# Side-chain swaps in a minibinder against an MPN domain-containing protein

The target is an MPN domain-containing protein from Comamonadaceae.

Target sequence: MTTFASPLFVCEDAGVYRVATAEEVRGSAIALLAGDLNEQPVMNSPHKVKDFLRLHIGDLPHEVFSVLFLDPHNRMLAYEQMFRGSLSQTMVYPREVAKRALELNADSVIFTHNHPGGSTKPSQADIRLTNTLRDALNLVGVTVRDHIIVTRGLTCSMAEEGLM

Starting binder: GSSPSEEPIGEISNELFLEIVKIVLNPDNEKFYSEDRLEKFKKILKELDTEDLLFILMVLERAEKRGGSSESFKRFMESLIEIIREILRENQ

Predicted complex (target, then binder):
Amino acid sequence: MTTFASPLFVCEDAGVYRVATAEEVRGSAIALLAGDLNEQPVMNSPHKVKDFLRLHIGDLPHEVFSVLFLDPHNRMLAYEQMFRGSLSQTMVYPREVAKRALELNADSVIFTHNHPGGSTKPSQADIRLTNTLRDALNLVGVTVRDHIIVTRGLTCSMAEEGLM
Amino acid sequence: GSSPSEEPIGEISNELFLEIVKIVLNPDNEKFYSEDRLEKFKKILKELDTEDLLFILMVLERAEKRGGSSESFKRFMESLIEIIREILRENQ
Repeated sequence: MTTFASPLFVCEDAGVYRVATAEEVRGSAIALLAGDLNEQPVMNSPHKVKDFLRLHIGDLPHEVFSVLFLDPHNRMLAYEQMFRGSLSQTMVYPREVAKRALELNADSVIFTHNHPGGSTKPSQADIRLTNTLRDALNLVGVTVRDHIIVTRGLTCSMAEEGLM
Repeated sequence: GSSPSEEPIGEISNELFLEIVKIVLNPDNEKFYSEDRLEKFKKILKELDTEDLLFILMVLERAEKRGGSSESFKRFMESLIEIIREILRENQ
């Protein structure tokens, strides 16, 4: 009846073991995927990229927009949430994304955001935002490779769907 | 959404950047190069802090190097670059 083959444990300071929390297991999975994405071109493992993004934000109750910054060899430089504004909105400012990409010396980026309602279908607003960001980043020499919409269990690549 | 208090500052700088992107994508559109437009850009530039000015300067220098075939484009970009350099000199 468990969803696991066996539980994972954390060793505390006094040598006492306890069952890892769901957040600790999720964080460890993210760290493992990050290691692979830092060392291998992300194009070699597209489902690792999708799993990494889904684990980060796919289950969040609010929309979050994040950027995966890539080096010239398509390895991950950084993954960052890129918000502007308050708790009730997902404002993305192309200037801030472009500025951060230049600070990191990124060659390209992958965008991601979640849909808390569970559908990965891109909206017209998602398509317009993606096109605006792509135009802005192209001006500063940064390529947008994809925009991946995630939910807890599903992903949608806008590039694979021909929406970019 | 109810977050208008934080949008004005970041929105103004972002709007300037996006206008530059539009110009670079359509450099032959002479409507971009009116004196009214240049004056509007000047007013916005004077309100930006040093970090934003340096970013916009870098963007304009990259746009200028793309070269567009339009002399109006080149003159407009050079004018904005000089305005930013003057503001930066005054700010020290």

All structures and outcomes below are a structural model's predictions, plausible but never measured.

## 1. Val59→Thr

What does Val59→Thr in the binder's helix 3 do?

Predicted affinity falls, so the starting design remains the parent, the best so far. Both side chains touch target Leu139, but threonine replaces a methyl with a hydroxyl, probably a poorer partner for leucine.

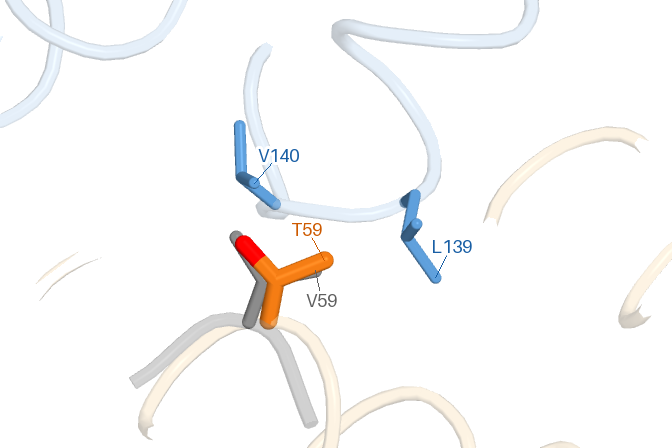
Val59→Thr beside target Leu139 and Val140, with the old side chain gray, the new one orange and target residues blue. These views use one predicted model apiece and draw its polar contacts as dashes; the description keeps to bonds found in a majority of the models.

## 2. Glu51→Ser

How does Glu51→Ser in helix 3 fare?

The calculation disfavors it. Glutamate lies against target Lys99 and forms a salt bridge with it, despite the like charge of target Glu103 nearby. Serine offers only a hydrogen bond to Lys99. Binder Asp52 gains a salt bridge to that lysine, while binder Arg66 loses its hydrogen bond to the backbone of target Asn138, so the cost may not be purely local.

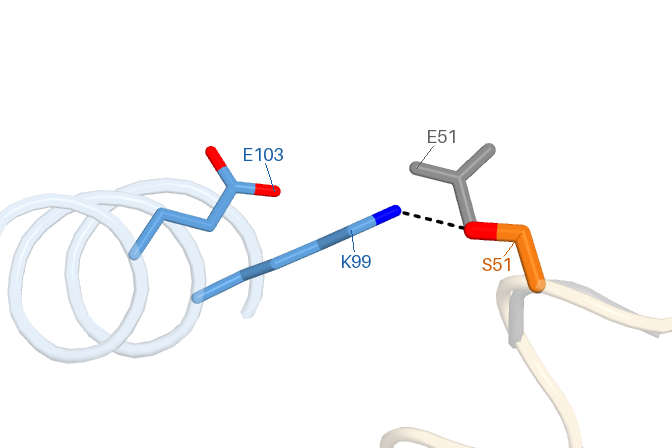
Glu51→Ser with target Lys99 and Glu103.

## 3. Leu25→Arg

What follows from Leu25→Arg in helix 1?

Predicted affinity is about the same, and the parent stays. Arginine keeps leucine's contact with target Asp135 and adds a salt bridge. The cost of drawing both charges away from water may cancel their attraction.

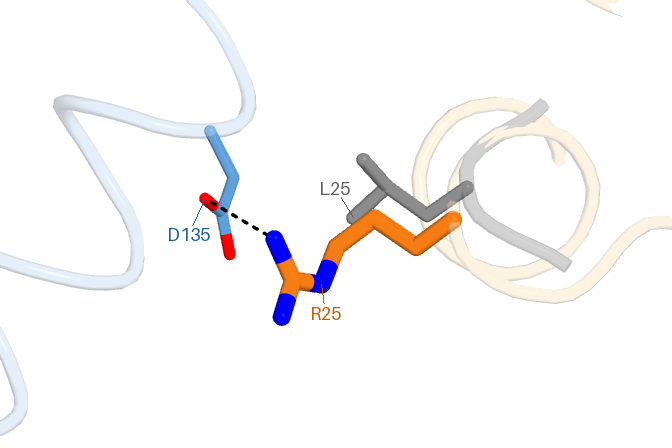
Leu25→Arg with target Asp135.

## 4. Phe17→Tyr and Arg66→Lys

What happens when Phe17→Tyr in helix 1 joins Arg66→Lys in helix 3?

The pair brings a predicted gain and is carried forward. Tyrosine preserves the ring's contacts with target Pro94, Arg95, Ala98 and Ala136, and adds a hydrogen bond to the Ala136 backbone. Lysine only grazes target Asn138 and Leu139, whose backbones accepted hydrogen bonds from arginine. Binder Asp52 also gains a salt bridge to target Lys99. The new hydroxyl plausibly helps, but neither swap is tested alone.

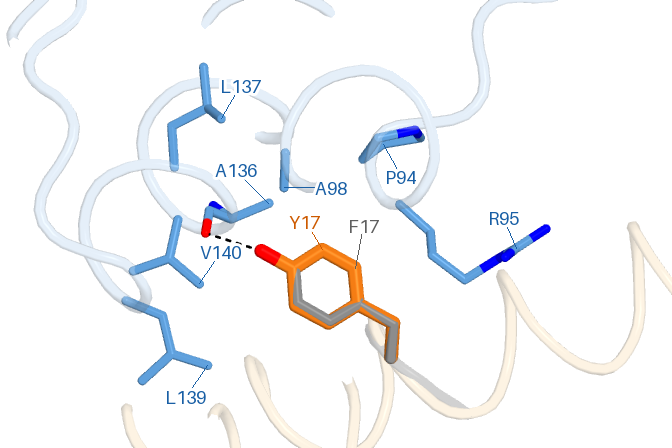
Phe17→Tyr among target Pro94, Arg95, Ala98 and Ala136.

## 5. Gly10→Arg, Asn14→Asp and Thr50→Asn

How do Gly10→Arg and Asn14→Asp in helix 1 combine with Thr50→Asn in helix 3?

The result is a predicted loss. Glycine hardly reaches target Arg95, while arginine puts its charge near the similarly positive target Arg84. Aspartate keeps asparagine's contact with target Tyr93 and hydrogen bond to the Arg95 backbone, but no longer nestles against Arg95. Binder position 50 makes no lasting contact either way. No single swap can be blamed.

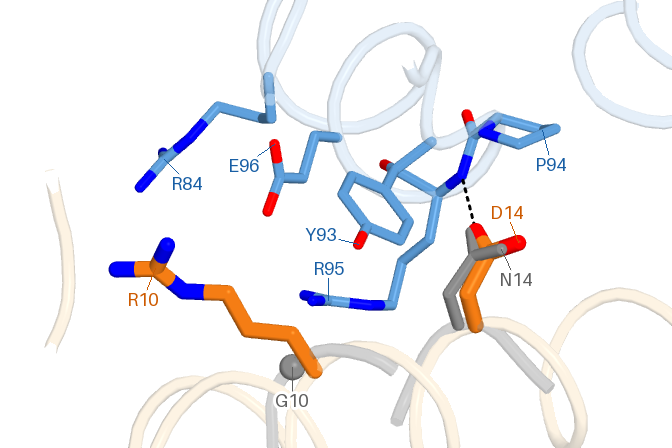
Asn14→Asp and Gly10→Arg with target Arg84, Tyr93, Arg95 and Glu96.

## 6. Leu18→Pro, Glu51→Arg and Arg62→Asn

What comes of Leu18→Pro in helix 1 with Glu51→Arg and Arg62→Asn in helix 3?

Predicted affinity falls sharply. The candidate cannot be placed reliably, so explanations rest on the parent, where these positions meet target Pro94, Lys99 and Val140, respectively. Proline may distort the helix, arginine may repel Lys99, and asparagine may be too short to reach the Val140 backbone.

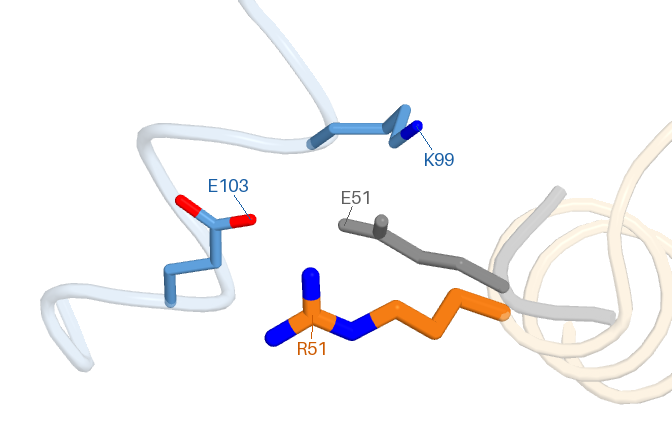
Glu51→Arg laid onto the parent's pose, near target Lys99 and Glu103.

## 7. Asn14→Val, Tyr17→Met and Asp52→Arg

Where do Asn14→Val and Tyr17→Met in helix 1, plus Asp52→Arg in helix 3, lead?

They give a large predicted loss, with no dependable binding geometry. The new side chains at 14 and 17 cannot reproduce the parent's hydrogen bonds to the backbones of target Arg95 and Ala136. Arginine reverses a charge that paired with target Arg95 and Lys99. Any of these could contribute.

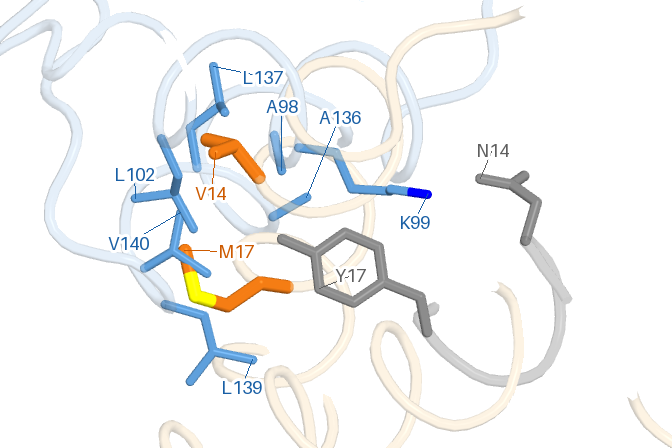
Tyr17→Met and Asn14→Val laid onto the parent's pose, with target Ala98, Ala136 and Leu139.

## 8. Ser13→Asn and Val59→Thr

What if Ser13→Asn in helix 1 accompanies Val59→Thr?

This candidate is strongly disfavored by the calculation, and its placement is uncertain. The parent's serine hydrogen-bonds to target Arg95, where a larger amide may fit poorly. That could compound the cost of threonine beside target Leu139.

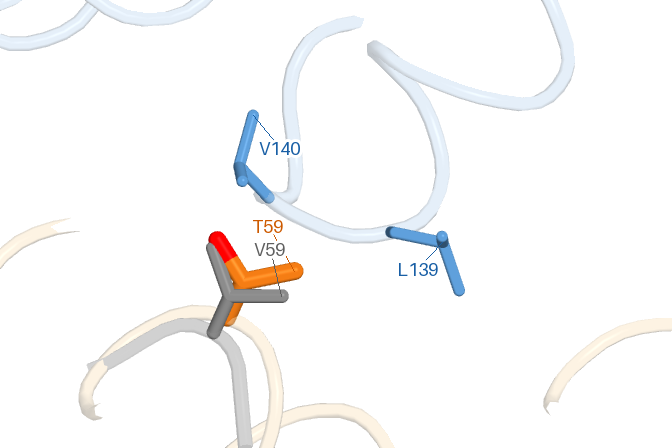
Val59→Thr with target Leu139 and Val140.

## 9. Ser2→Gly and Tyr17→Arg

How does the binder respond to Ser2→Gly in a loop and Tyr17→Arg in helix 1?

The pair is computed to be very unfavorable, leaving no trustworthy pose. Binder Ser2 has no lasting target contact, so suspicion falls on position 17. There a flexible cation replaces a ring in a largely nonpolar site, next to the positive target Arg95.

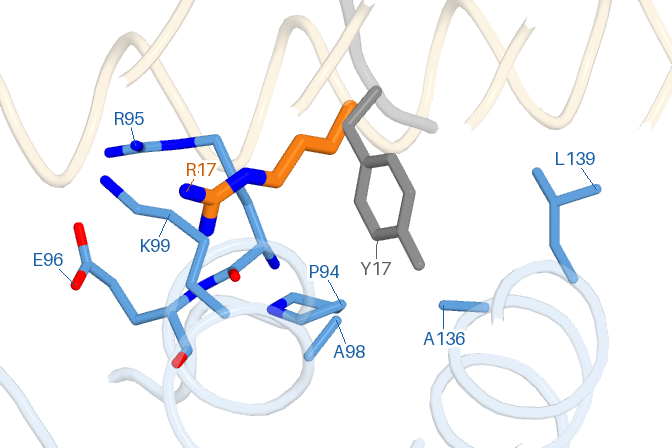
Tyr17→Arg laid onto the parent's pose, among target Pro94, Arg95, Ala98 and Ala136.

## 10. Ile56→Phe and Ile84→Val

What is the effect of Ile56→Phe in helix 3 with Ile84→Val in helix 4?

Predicted affinity rises, and this candidate becomes the parent. Phenylalanine reaches target Arg95, which isoleucine did not steadily touch, and binder Lys66 settles against target Leu139. Aromatic rings often pair well with arginine. Binder position 84 stays off the interface, though it could contribute through the fold.

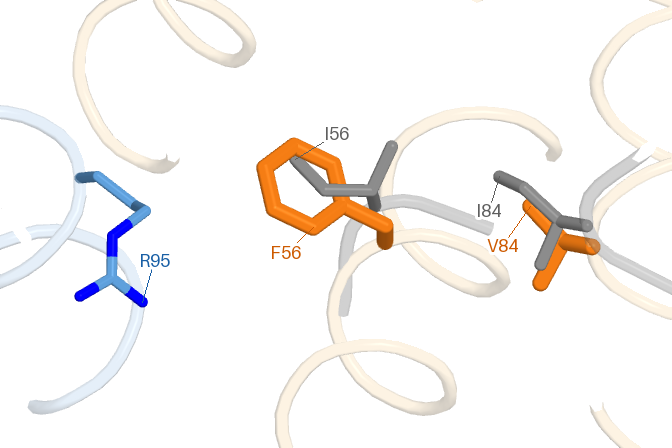
Ile56→Phe and Ile84→Val, with target Arg95.

## 11. Gly10→Arg

What does Gly10→Arg do on its own?

The swap is favored by the calculation and is kept. Glycine only skims target Tyr93 and Arg95, whereas arginine rests against Tyr93 and forms a salt bridge with target Glu96, apparently outweighing repulsion from target Arg84. Candidate 5 lacks these arginine contacts, perhaps because of its other swaps or its different parent.

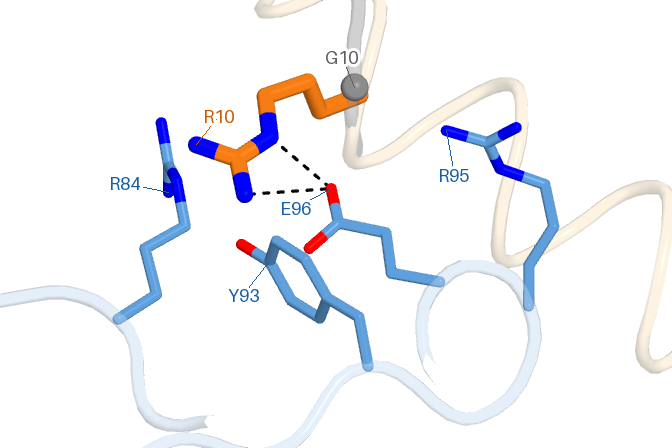
Gly10→Arg with target Arg84, Tyr93, Arg95 and Glu96.

## 12. Phe55→Pro

How does Phe55→Pro in helix 3 turn out?

A large predicted loss follows, and the binder's position becomes uncertain. The swap removes a ring lying against target Arg95 and Lys99. Proline also lacks the backbone hydrogen a helix needs, so both packing and fold may suffer.

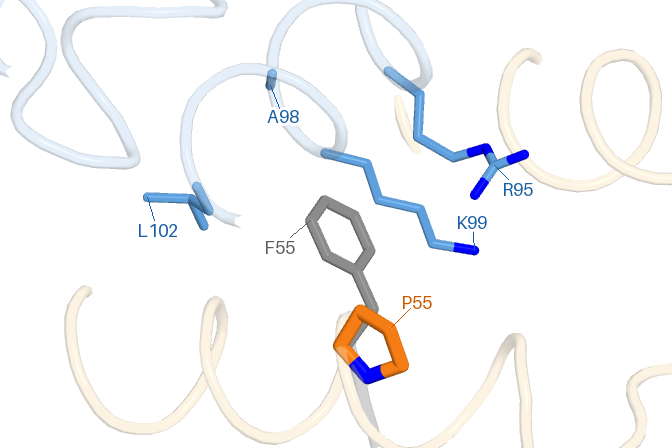
Phe55→Pro laid onto the parent's pose, with target Arg95, Ala98, Lys99 and Leu102.

## 13. Glu11→Lys and Glu51→Ser

What results from pairing Glu11→Lys in helix 1 with Glu51→Ser?

Predicted affinity holds roughly level, and neither swap is kept. Lysine largely gives up contact with target Tyr93, which binder Glu7 picks up. Serine again trades the salt bridge to target Lys99 for a hydrogen bond. The effects may be small or may offset each other.

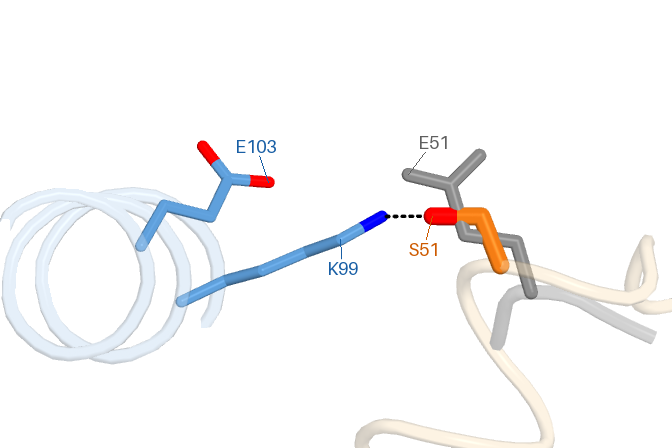
Glu51→Ser near target Lys99 and Glu103.

## 14. Phe56→Trp

Does enlarging a helix 3 ring through Phe56→Trp matter?

The calculation is essentially indifferent, so phenylalanine stays. Tryptophan only brushes target Arg95, while binder Phe55 gains contact with target Leu102. The binder also loses Ser13's hydrogen bond to target Arg95, Glu51's salt bridge to target Lys99 and Val59's contact with target Leu139. These changes do not explain the even outcome.

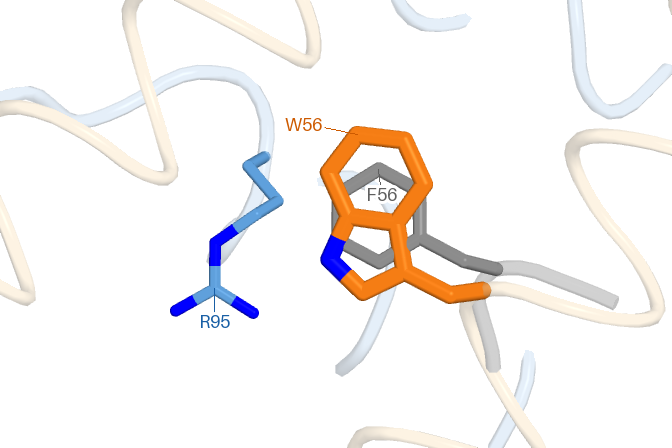
Phe56→Trp beside target Arg95.

## 15. Pro8→Glu, Glu51→Ser and Arg62→Met

How does Pro8→Glu in helix 1 fare with Glu51→Ser and Arg62→Met in helix 3?

The combination is computed to be favorable and becomes the parent. Methionine makes nonpolar contact with target Val140, replacing arginine's hydrogen bond to that backbone. Serine hydrogen-bonds to target Lys99, giving up the salt bridge but removing a like charge near target Glu103. Binder position 8 makes no lasting contact, though losing proline may steady its helix.

Elsewhere, binder Arg10 and Phe55 gain packing against target Glu96 and Leu102, respectively, and binder Lys66 loses a hydrogen bond to the backbone of target Asn138. Credit cannot be divided among the swaps.

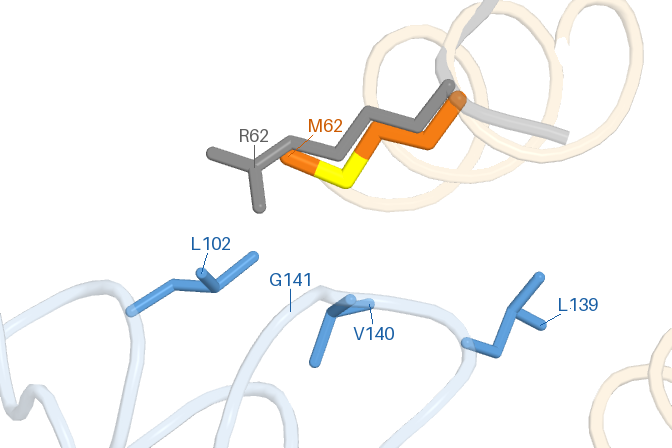
Arg62→Met with target Leu102, Leu139 and Val140.

## 16. Tyr17→Phe, Lys42→Ile and Met62→Phe

What do Tyr17→Phe, Lys42→Ile and Met62→Phe, in helices 1, 2 and 3, do together?

Predicted affinity scarcely moves, and the parent stands. Binder Phe17 lacks tyrosine's hydrogen bond to target Ala136 and, along with binder Val21 and Val59, loses contact with target Leu139. Binder Phe62 spreads beyond target Val140 onto Leu102 and Leu139, possibly compensating. Position 42 remains off the interface.

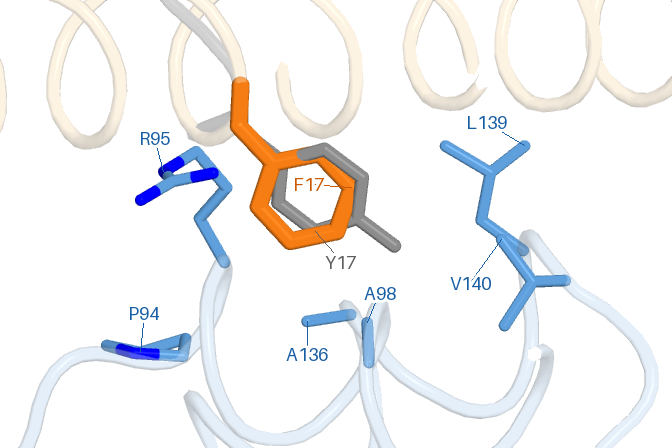
Tyr17→Phe among target Pro94, Arg95, Ala98, Ala136 and Leu139.

## What the predictions favor

Candidate 15 is the best overall, with a large predicted gain over the start. It carries Pro8→Glu, Gly10→Arg, Phe17→Tyr, Glu51→Ser, Ile56→Phe, Arg62→Met, Arg66→Lys and Ile84→Val.

Final binder: GSSPSEEEIREISNELYLEIVKIVLNPDNEKFYSEDRLEKFKKILKELDTSDLLFFLMVLEMAEKKGGSSESFKRFMESLIEIVREILRENQ

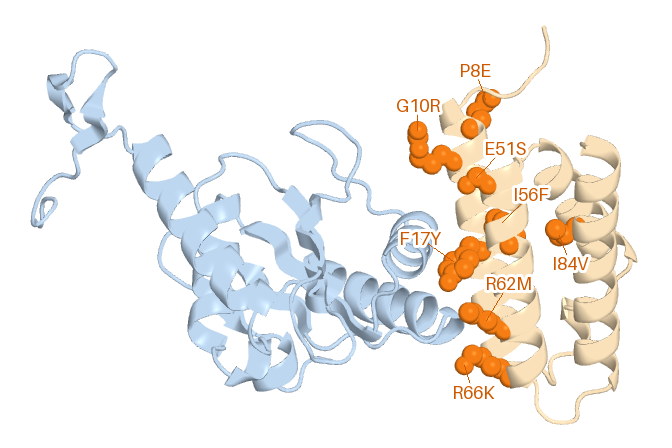
The final complex, with the target pale blue, the binder pale orange and side chains that differ from the start as orange spheres.

The predictions favor an aromatic center on binder helices 1 and 3. Tyr17 sits among target Pro94, Arg95, Ala98 and Ala136, while binder Phe55 and Phe56 both meet Arg95. Nonpolar side chains at binder positions 21, 24, 58, 59 and 62 cover target Leu102, Leu139 and Val140.

Around this center, the favored design supplies polar partners: Arg10 for target Glu96, Ser13 and Asn14 for target Arg95, and Asp52 for target Arg95 and Lys99. Binder position 51 takes glutamate or serine depending on context, and an added salt bridge at 25 brings no clear predicted gain.

The calculation argues against threonine at 59 and proline at 55. With less certainty, because these swaps come in groups, it also discourages proline at 18, a nonaromatic side chain at 17, replacing Ser13 or Asn14, and positive charge at 51 or 52, facing the target's basic patch.